Student: Which surface does this nanobody cover on its target, the SseB protein N-terminal domain-containing protein from Williamsia?

Target: MDFEQERAAFFAGYGQADSLMSSLRDQRLFVPLDVDGQLFTLMLADVPWMVAFTSIDRLRAFSDAAERDPVAVRLTEVAAGVLIDEVITRGPVPTGLVVDAHSSDVMVFPPDVLDQGRGSV

Starting nanobody: QVQLVESGGGLVQAGGSLRLSCAASGFIFEINTMAWYRQAPGKQRELVAAIQIFDFTEYADFVKGRFTISRGNAKNTVYLQMNSLSVEDTAVYYCATNRGYGGPYNMDYWGQGTQVTVSS

The two are predicted to dock like this:
């Protein structure tokens, strides 16, 4: 199943974490950049969280709620596995991933889950 | 280590109110889904209410606006305000959380439970 199907199964109580994590790695995500061209992060409970979105519409909904200037908003598109392996887990501090923030089907992947979910490709 | 400690249960008359609390530790409280479940004798444990990151809430159909889930992030405590209680609400109420991900199901950690008894 793809990530959307695995997420829907998870929210329905039938999902499994290993299947979800495998499908996440292949999911293409839109990642917003700040005005300096750096990847946008949230600080929650002194832990940084990278935000990423399964669609441009969801990214725009998040940006509108955060009152960001739409003209200044830049984005990149990347497979979640690449984002996790090449950006998140290489960083100097433990960092989590939030997928589709500002939506009721938001998914949260704490730093320790991302390390465990990096299985072989 | 994750710890969840429920309190606030007890005996109450039908039509009355109770407020349950769950003190949480050992995880990133603001991020994880916090949920209340209940189990009546001879029945399966069932979802009552959940609160997710950014305060998205979900309620079971039987709640019908009578219960409110909330949380105090400064106290790492999740609450269940229960109003208009009936004898059908008699159960052990459990606080639960997951390792992350999302949704009101697939709970990894459970408290010991607190008894709520509603008399007619």
């Amino acid at each position: 199943m793809d990530f959307e199907q695995e997420r829907a199964a998870f929210f329905a109580g039938y999902g499994q974490a290993d299947s979800l994590m495998s499908s996440l790695r292949d999911q293409r995500l839109f990642v917003p950049l700040d005005v300096d061209g750096q990847l946008f992060t949230l600080m929650l409970a002194d832990v940084p969280w990278m935000v990423a979105f399964t669609s441009i519409d969801r990214l725009r909904a998040f940006s509108d709620a955060a009152e960001r200037d739409p003209v200044a908003v830049r984005l990149t598109e990347v497979a979640a596995g690449v984002l996790i392996d090449e950006v998140i887990t290489r960083g100097p501090v433990p960092t989590g991933l939030v997928v589709d923030a500002h939506s009721s089907d938001v998914m949260v992947f704490p730093p320790d889950v991302l390390d465990q979910g990096r299985g072989s490709v | 280590q994750v710890q969840l400690v429920e309190s606030g249960g007890g005996l109450v008359q039908a039509g009355g109110s109770l407020r349950l609390s769950c003190a949480a530790s050992g995880f990133i409280f603001e991020i994880n889904t916090m949920a209340w479940y209940r189990q009546a004798p001879g029945k399966q444990r069932e979802l009552v209410a959940a609160i997710q990151i950014f305060d998205f809430t979900e309620y079971a159909d039987f709640v019908k606006g009578r219960f409110t889930i909330s949380r105090g992030n400064a106290k790492n405590t999740v609450y269940l305000q229960m109003n208009s209680l009936s004898v059908e609400d008699t159960a052990v109420y459990y606080c639960a959380t997951n390792r992350g991900y999302g949704g009101p199901y697939n709970m990894d950690y459970w408290g010991q439970g607190t008894q709520v008894t509603v008399s007619s």

Tutor: A largely hydrophobic one, spanning target helix residues F10 and F11, strand residues L44, W49 and V108, and the loop from A101 to V106. Numbering is sequential along each chain, not by an antibody scheme. All structures and outcomes here are predictions, untested by experiment.

Student: What happens to binding if we go with F54V, R99G and G103Y in the nanobody?

Tutor: It is predicted to get much weaker, with no reliable binding arrangement. Originally, binder F54 rests on target A101, R99 hydrogen-bonds to target Q116, and G103 grazes target F11. Lost contacts or added bulk could be responsible. We keep the starting design.

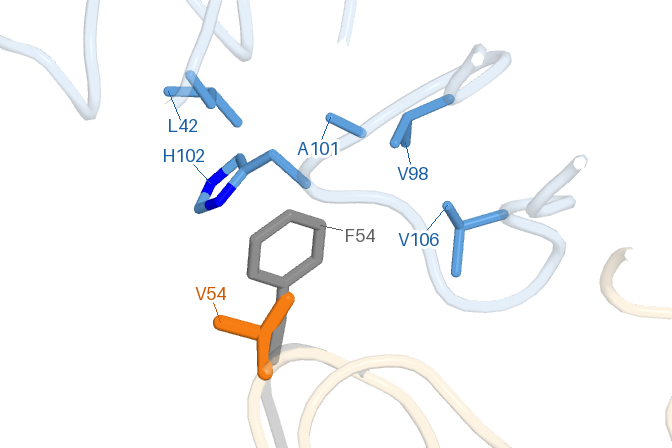
F54V laid onto the earlier pose near target A101 and H102, with the old side chain gray, the new one orange and target residues blue. Only one of the repeated predictions is pictured each time, with dashes for its possible hydrogen bonds; the text follows the consensus of the predictions, so the two can differ.

Student: Should F56Y with Y105N be avoided?

Tutor: Yes, predicted binding drops. Binder position 56 keeps target S103 and S104 but loses H102 and V106. Binder N105 trades packing along target F11, A12 and G13 for a hydrogen bond to F11's backbone, and binder R99's bond disappears. The new bond may not repay those losses.

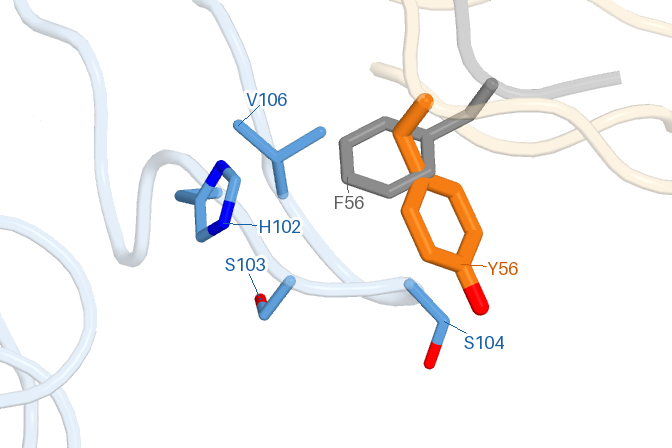
F56Y beside target H102, S103, S104 and V106.

Student: Does E30R with Y105R improve binding, or is it a liability?

Tutor: It's a predicted liability, so the start remains the best design so far. Binder position 30 merely brushes target L44 instead of A45. Binder R105 bonds to target F11's backbone and keeps A12, but loses the ring's packing on F11 and G13. Binder R99's bond goes again, which may contribute.

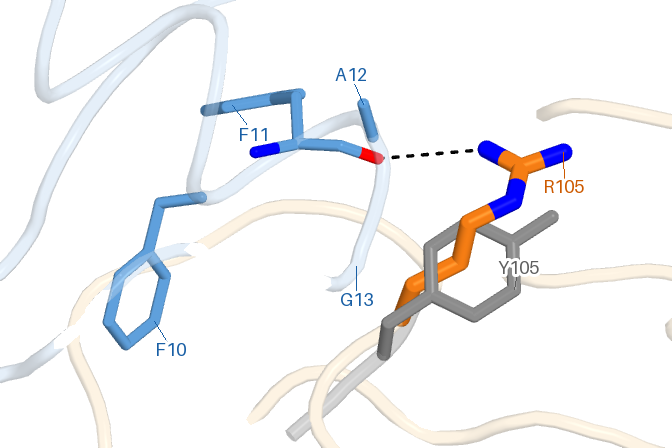
Y105R beside target F11, A12 and G13.

Student: What happens with I31V, F56Y and Y101F?

Tutor: Predicted binding improves, and all three swaps carry forward. In CDR3, binder F101 keeps its backbone hydrogen bond with target V108 and adds M21 to its pocket of target F10, A17, L20, F109 and V113. Shedding a hydroxyl plausibly suits such oily surroundings. Binder V31 keeps the same partners, while Y56 gains a bond to target S103's backbone, so no swap earns sole credit.

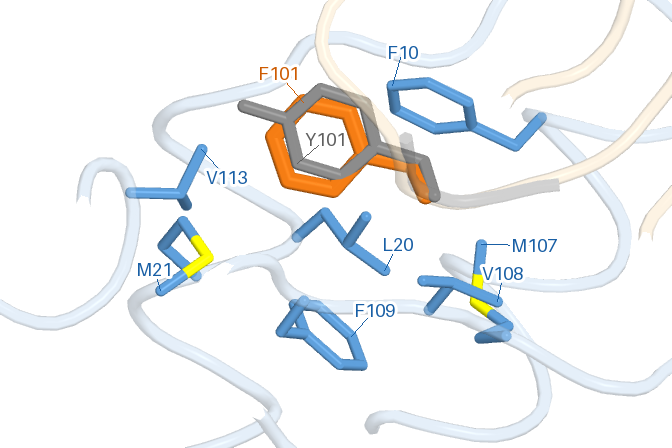
Y101F among target F10, L20, M21, F109 and V113.

Student: Should G102I with N106I be avoided?

Tutor: Yes, modelled binding drops sharply. Binder I102 presses on target F10, which glycine only skimmed, and I106 adds target F11 to its contact with F10. Contacts elsewhere rearrange, and binder Y56 loses its hydrogen bond. Perhaps CDR3 needs glycine's flexibility more than extra packing.

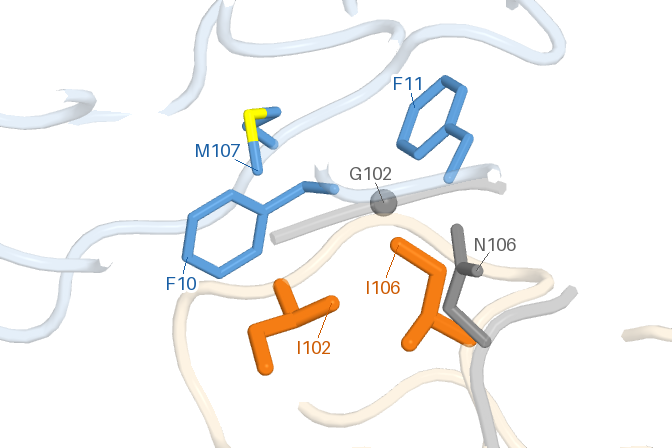
N106I and G102I near target F10, F11 and M107, with the old binder laid onto the new pose.

Student: Do G103I, P104I and Y105R improve binding, or are they a liability?

Tutor: They improve predicted binding, giving the best design so far. Binder positions 103 and 104 previously just grazed target F11. Now I103 lies against target F10, F11 and M107, a plausible home for a branched hydrocarbon, and I104 meets target S104. Binder R105 keeps only target F11. The nanobody also shifts, with its Q52 bonding to the backbone of target H102 and S103, so the gain may have several sources.

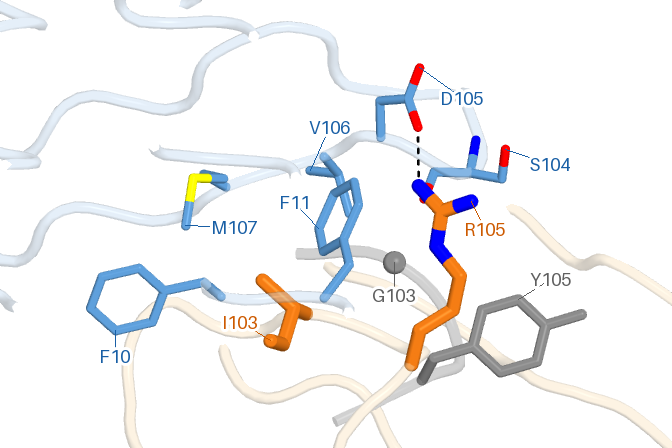
Y105R and G103I near target F10, F11 and M107, with the old binder laid onto the new pose.

Student: What happens if we go with T33F, F54Y and Y56L?

Tutor: Expected binding gets far weaker, and no dependable complex emerges. Beforehand, binder T33 has no steady contact, Y56 touches target H102, and F54 nestles among target L42, L44, W49, V51, V98 and A101. Burying a hydroxyl in that hydrophobic pocket could be costly, though the other swaps may matter too.

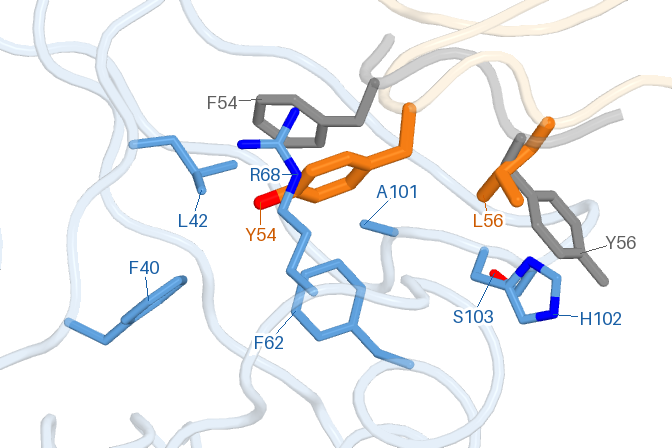
F54Y and Y56L near target L42, A101 and H102.

Student: Should the reversions V31I, Y56F and R105Y be avoided?

Tutor: Not necessarily; they're predicted to be about neutral, though they aren't kept. Binder position 31 touches target W49 either way, F56 adds target F62 and A65, and Y105 adds target S104. The contacts don't explain why that extra packing brings no clear gain.

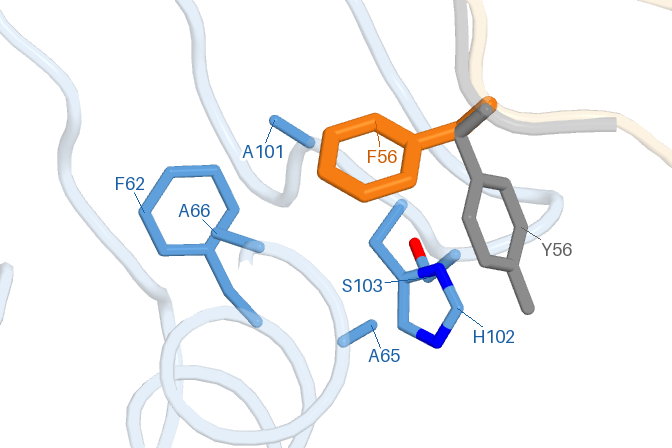
Y56F beside target F62, A65 and H102.

Student: Does I28T with Q52A improve binding, or is it a liability?

Tutor: It improves computed binding, and both swaps are kept. Binder position 28 hardly reaches target A45 before or after. Binder A52 gives up glutamine's bonds to target H102 and S103 and most contact with V106, but binder Y56 now rests against target S104 and bonds to its backbone. A smaller residue may let CDR2 settle more comfortably.

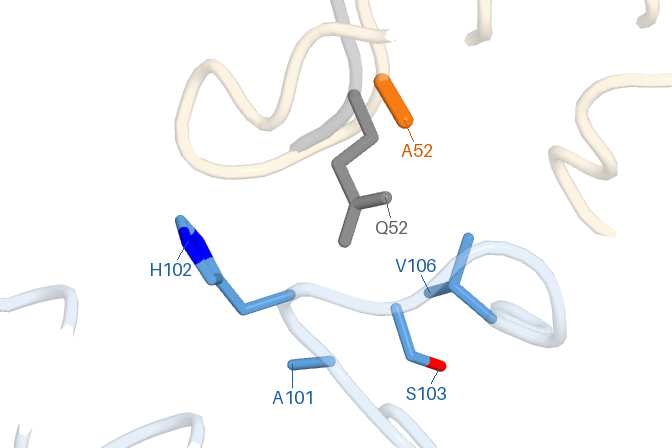
Q52A beside target H102, S103 and V106.

Student: What happens with Y56L and G102A?

Tutor: Predicted binding gets much weaker, leaving the nanobody's placement uncertain. Leucine cannot make binder Y56's side-chain hydrogen bond to target S104, and alanine adds a methyl where binder G102 skims target V106 and V108. Either could hurt.

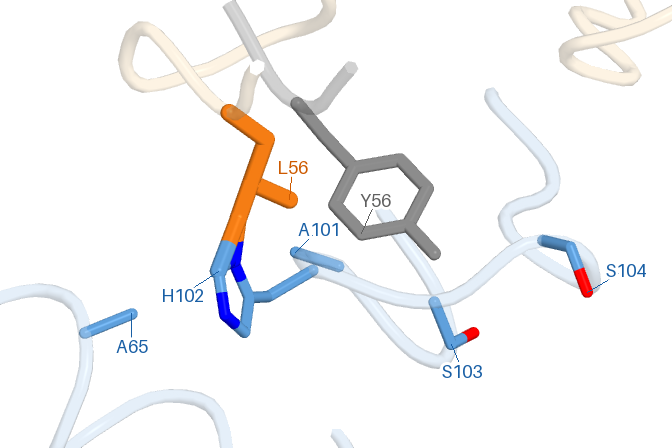
Y56L near target H102, S103 and S104.

Student: Should Y56N with G102Y be avoided?

Tutor: Yes, predicted binding falls steeply, with no trustworthy arrangement. Asparagine can hydrogen-bond, but lacks the ring that binder Y56 lays along target H102, S103 and S104. Tyrosine replacing the binder's glycine may also crowd CDR3.

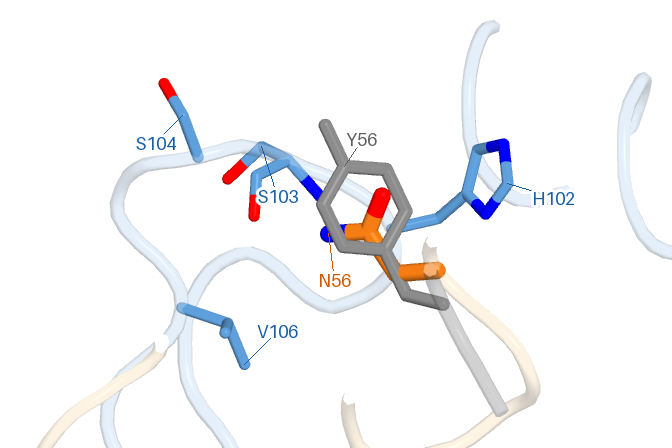
Y56N near target H102, S103, S104 and V106.

Student: Do F54N, Y56N and G102S help, or are they a liability?

Tutor: They're a severe predicted liability, and the complex is unresolved. Binder F54's pocket around target L44 and W49 probably suits a polar amide poorly. The binder also loses Y56's ring and G102 again, so the causes can't be separated.

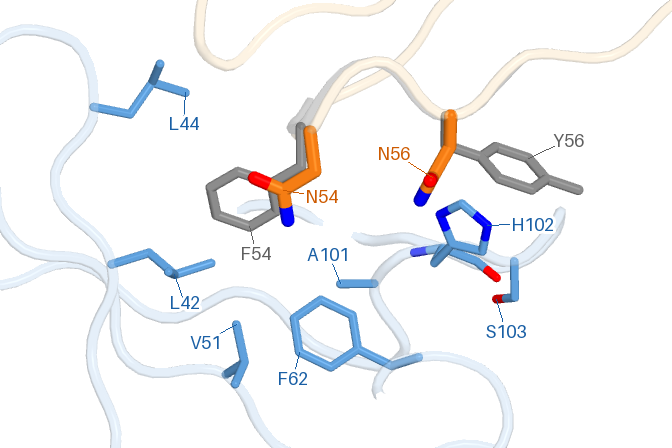
F54N and Y56N laid onto the earlier pose near target L42, L44, V51 and H102.

Student: What happens if we go with T28F, V31W and I53V?

Tutor: Nothing really; predicted binding is roughly unchanged, and the best design so far stands. Binder F28 finds no lasting contact. Binder W31 keeps target W49 and trades L44 for A45, V47 and V108, while binder V53 keeps target V98 and V108 but loses L44. Gains and losses may cancel.

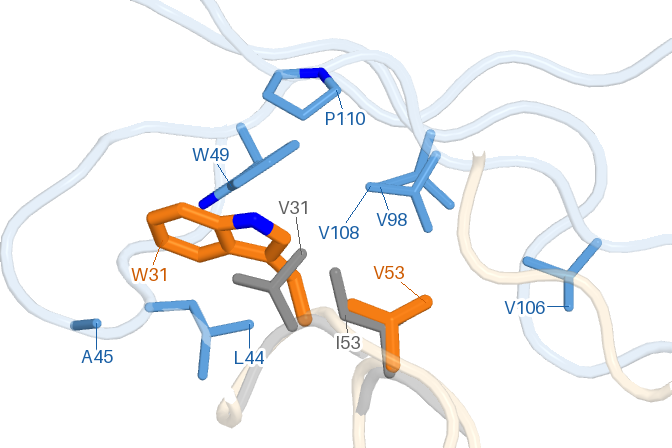
V31W and I53V near target L44, W49, V98 and V108.

Student: Should F101G, I103G and I104P be avoided?

Tutor: Yes, together they sharply lower expected binding and leave no convincing pose. They strip away binder side chains covering target F10, F11, L20, S104, M107 and F109. Earlier designs dock with binder G103 and P104, so emptying F101's pocket is the likeliest cause.

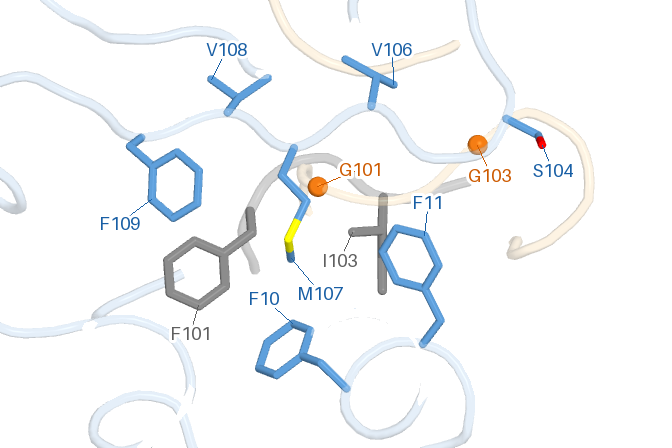
F101G and I103G near target F10, F11, M107 and F109.

Student: Do A52K, E58L and I104P improve binding, or are they a liability?

Tutor: They're a large predicted liability, again without a reliable complex. Binder A52 only brushes target V106, while binder E58 and I104 both lean on target S104. A long, charged lysine may not fit, and the other swaps may loosen the hold on that loop.

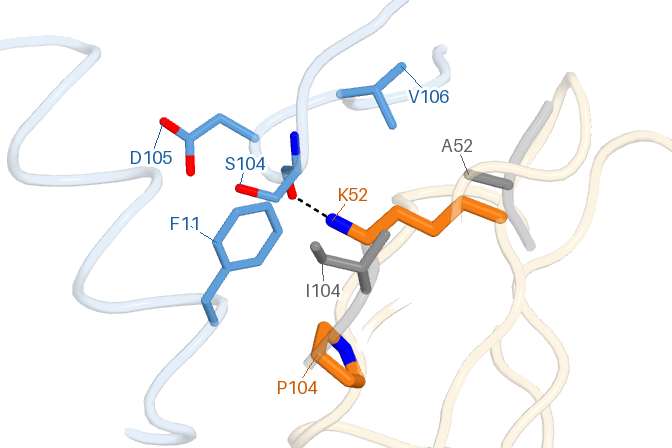
A52K and I104P near target S104, D105 and V106.

Student: Which design comes out best overall?

Tutor: The one carrying I28T, I31V, Q52A, F56Y, Y101F, G103I, P104I and Y105R. It has a confidently modelled interface and is predicted to bind far better than the start.

Final nanobody: QVQLVESGGGLVQAGGSLRLSCAASGFTFEVNTMAWYRQAPGKQRELVAAIAIFDYTEYADFVKGRFTISRGNAKNTVYLQMNSLSVEDTAVYYCATNRGFGIIRNMDYWGQGTQVTVSS

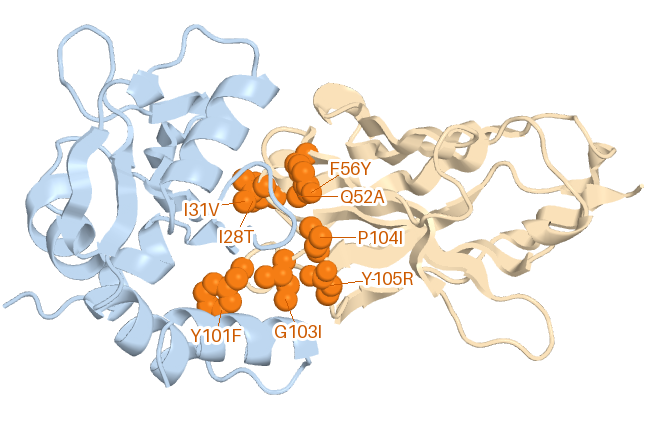
The final complex, with the target pale blue, the binder pale orange and side chains that differ from the start as orange spheres.

Student: So what does this target want from a binder?

Tutor: The predictions favor phenylalanine at binder positions 54 and 101, one in the pocket by target L44 and W49, the other by target F10 and F109, with a backbone bond to V108. They also favor hydrophobic binder I103 against target F10, F11 and M107. Along the target's H102 to S104 loop, they favor a binder with a small residue at 52, an aromatic ring at 56 and isoleucine at 104. Binder position 31 appears to accept hydrophobic side chains of various sizes.

Because swaps come in groups, the cautions are inferences: avoid shrinking the binder's F54 or F101, making 54 polar, removing the ring at 56, or replacing G102. Every design that changes that glycine is predicted to fare far worse.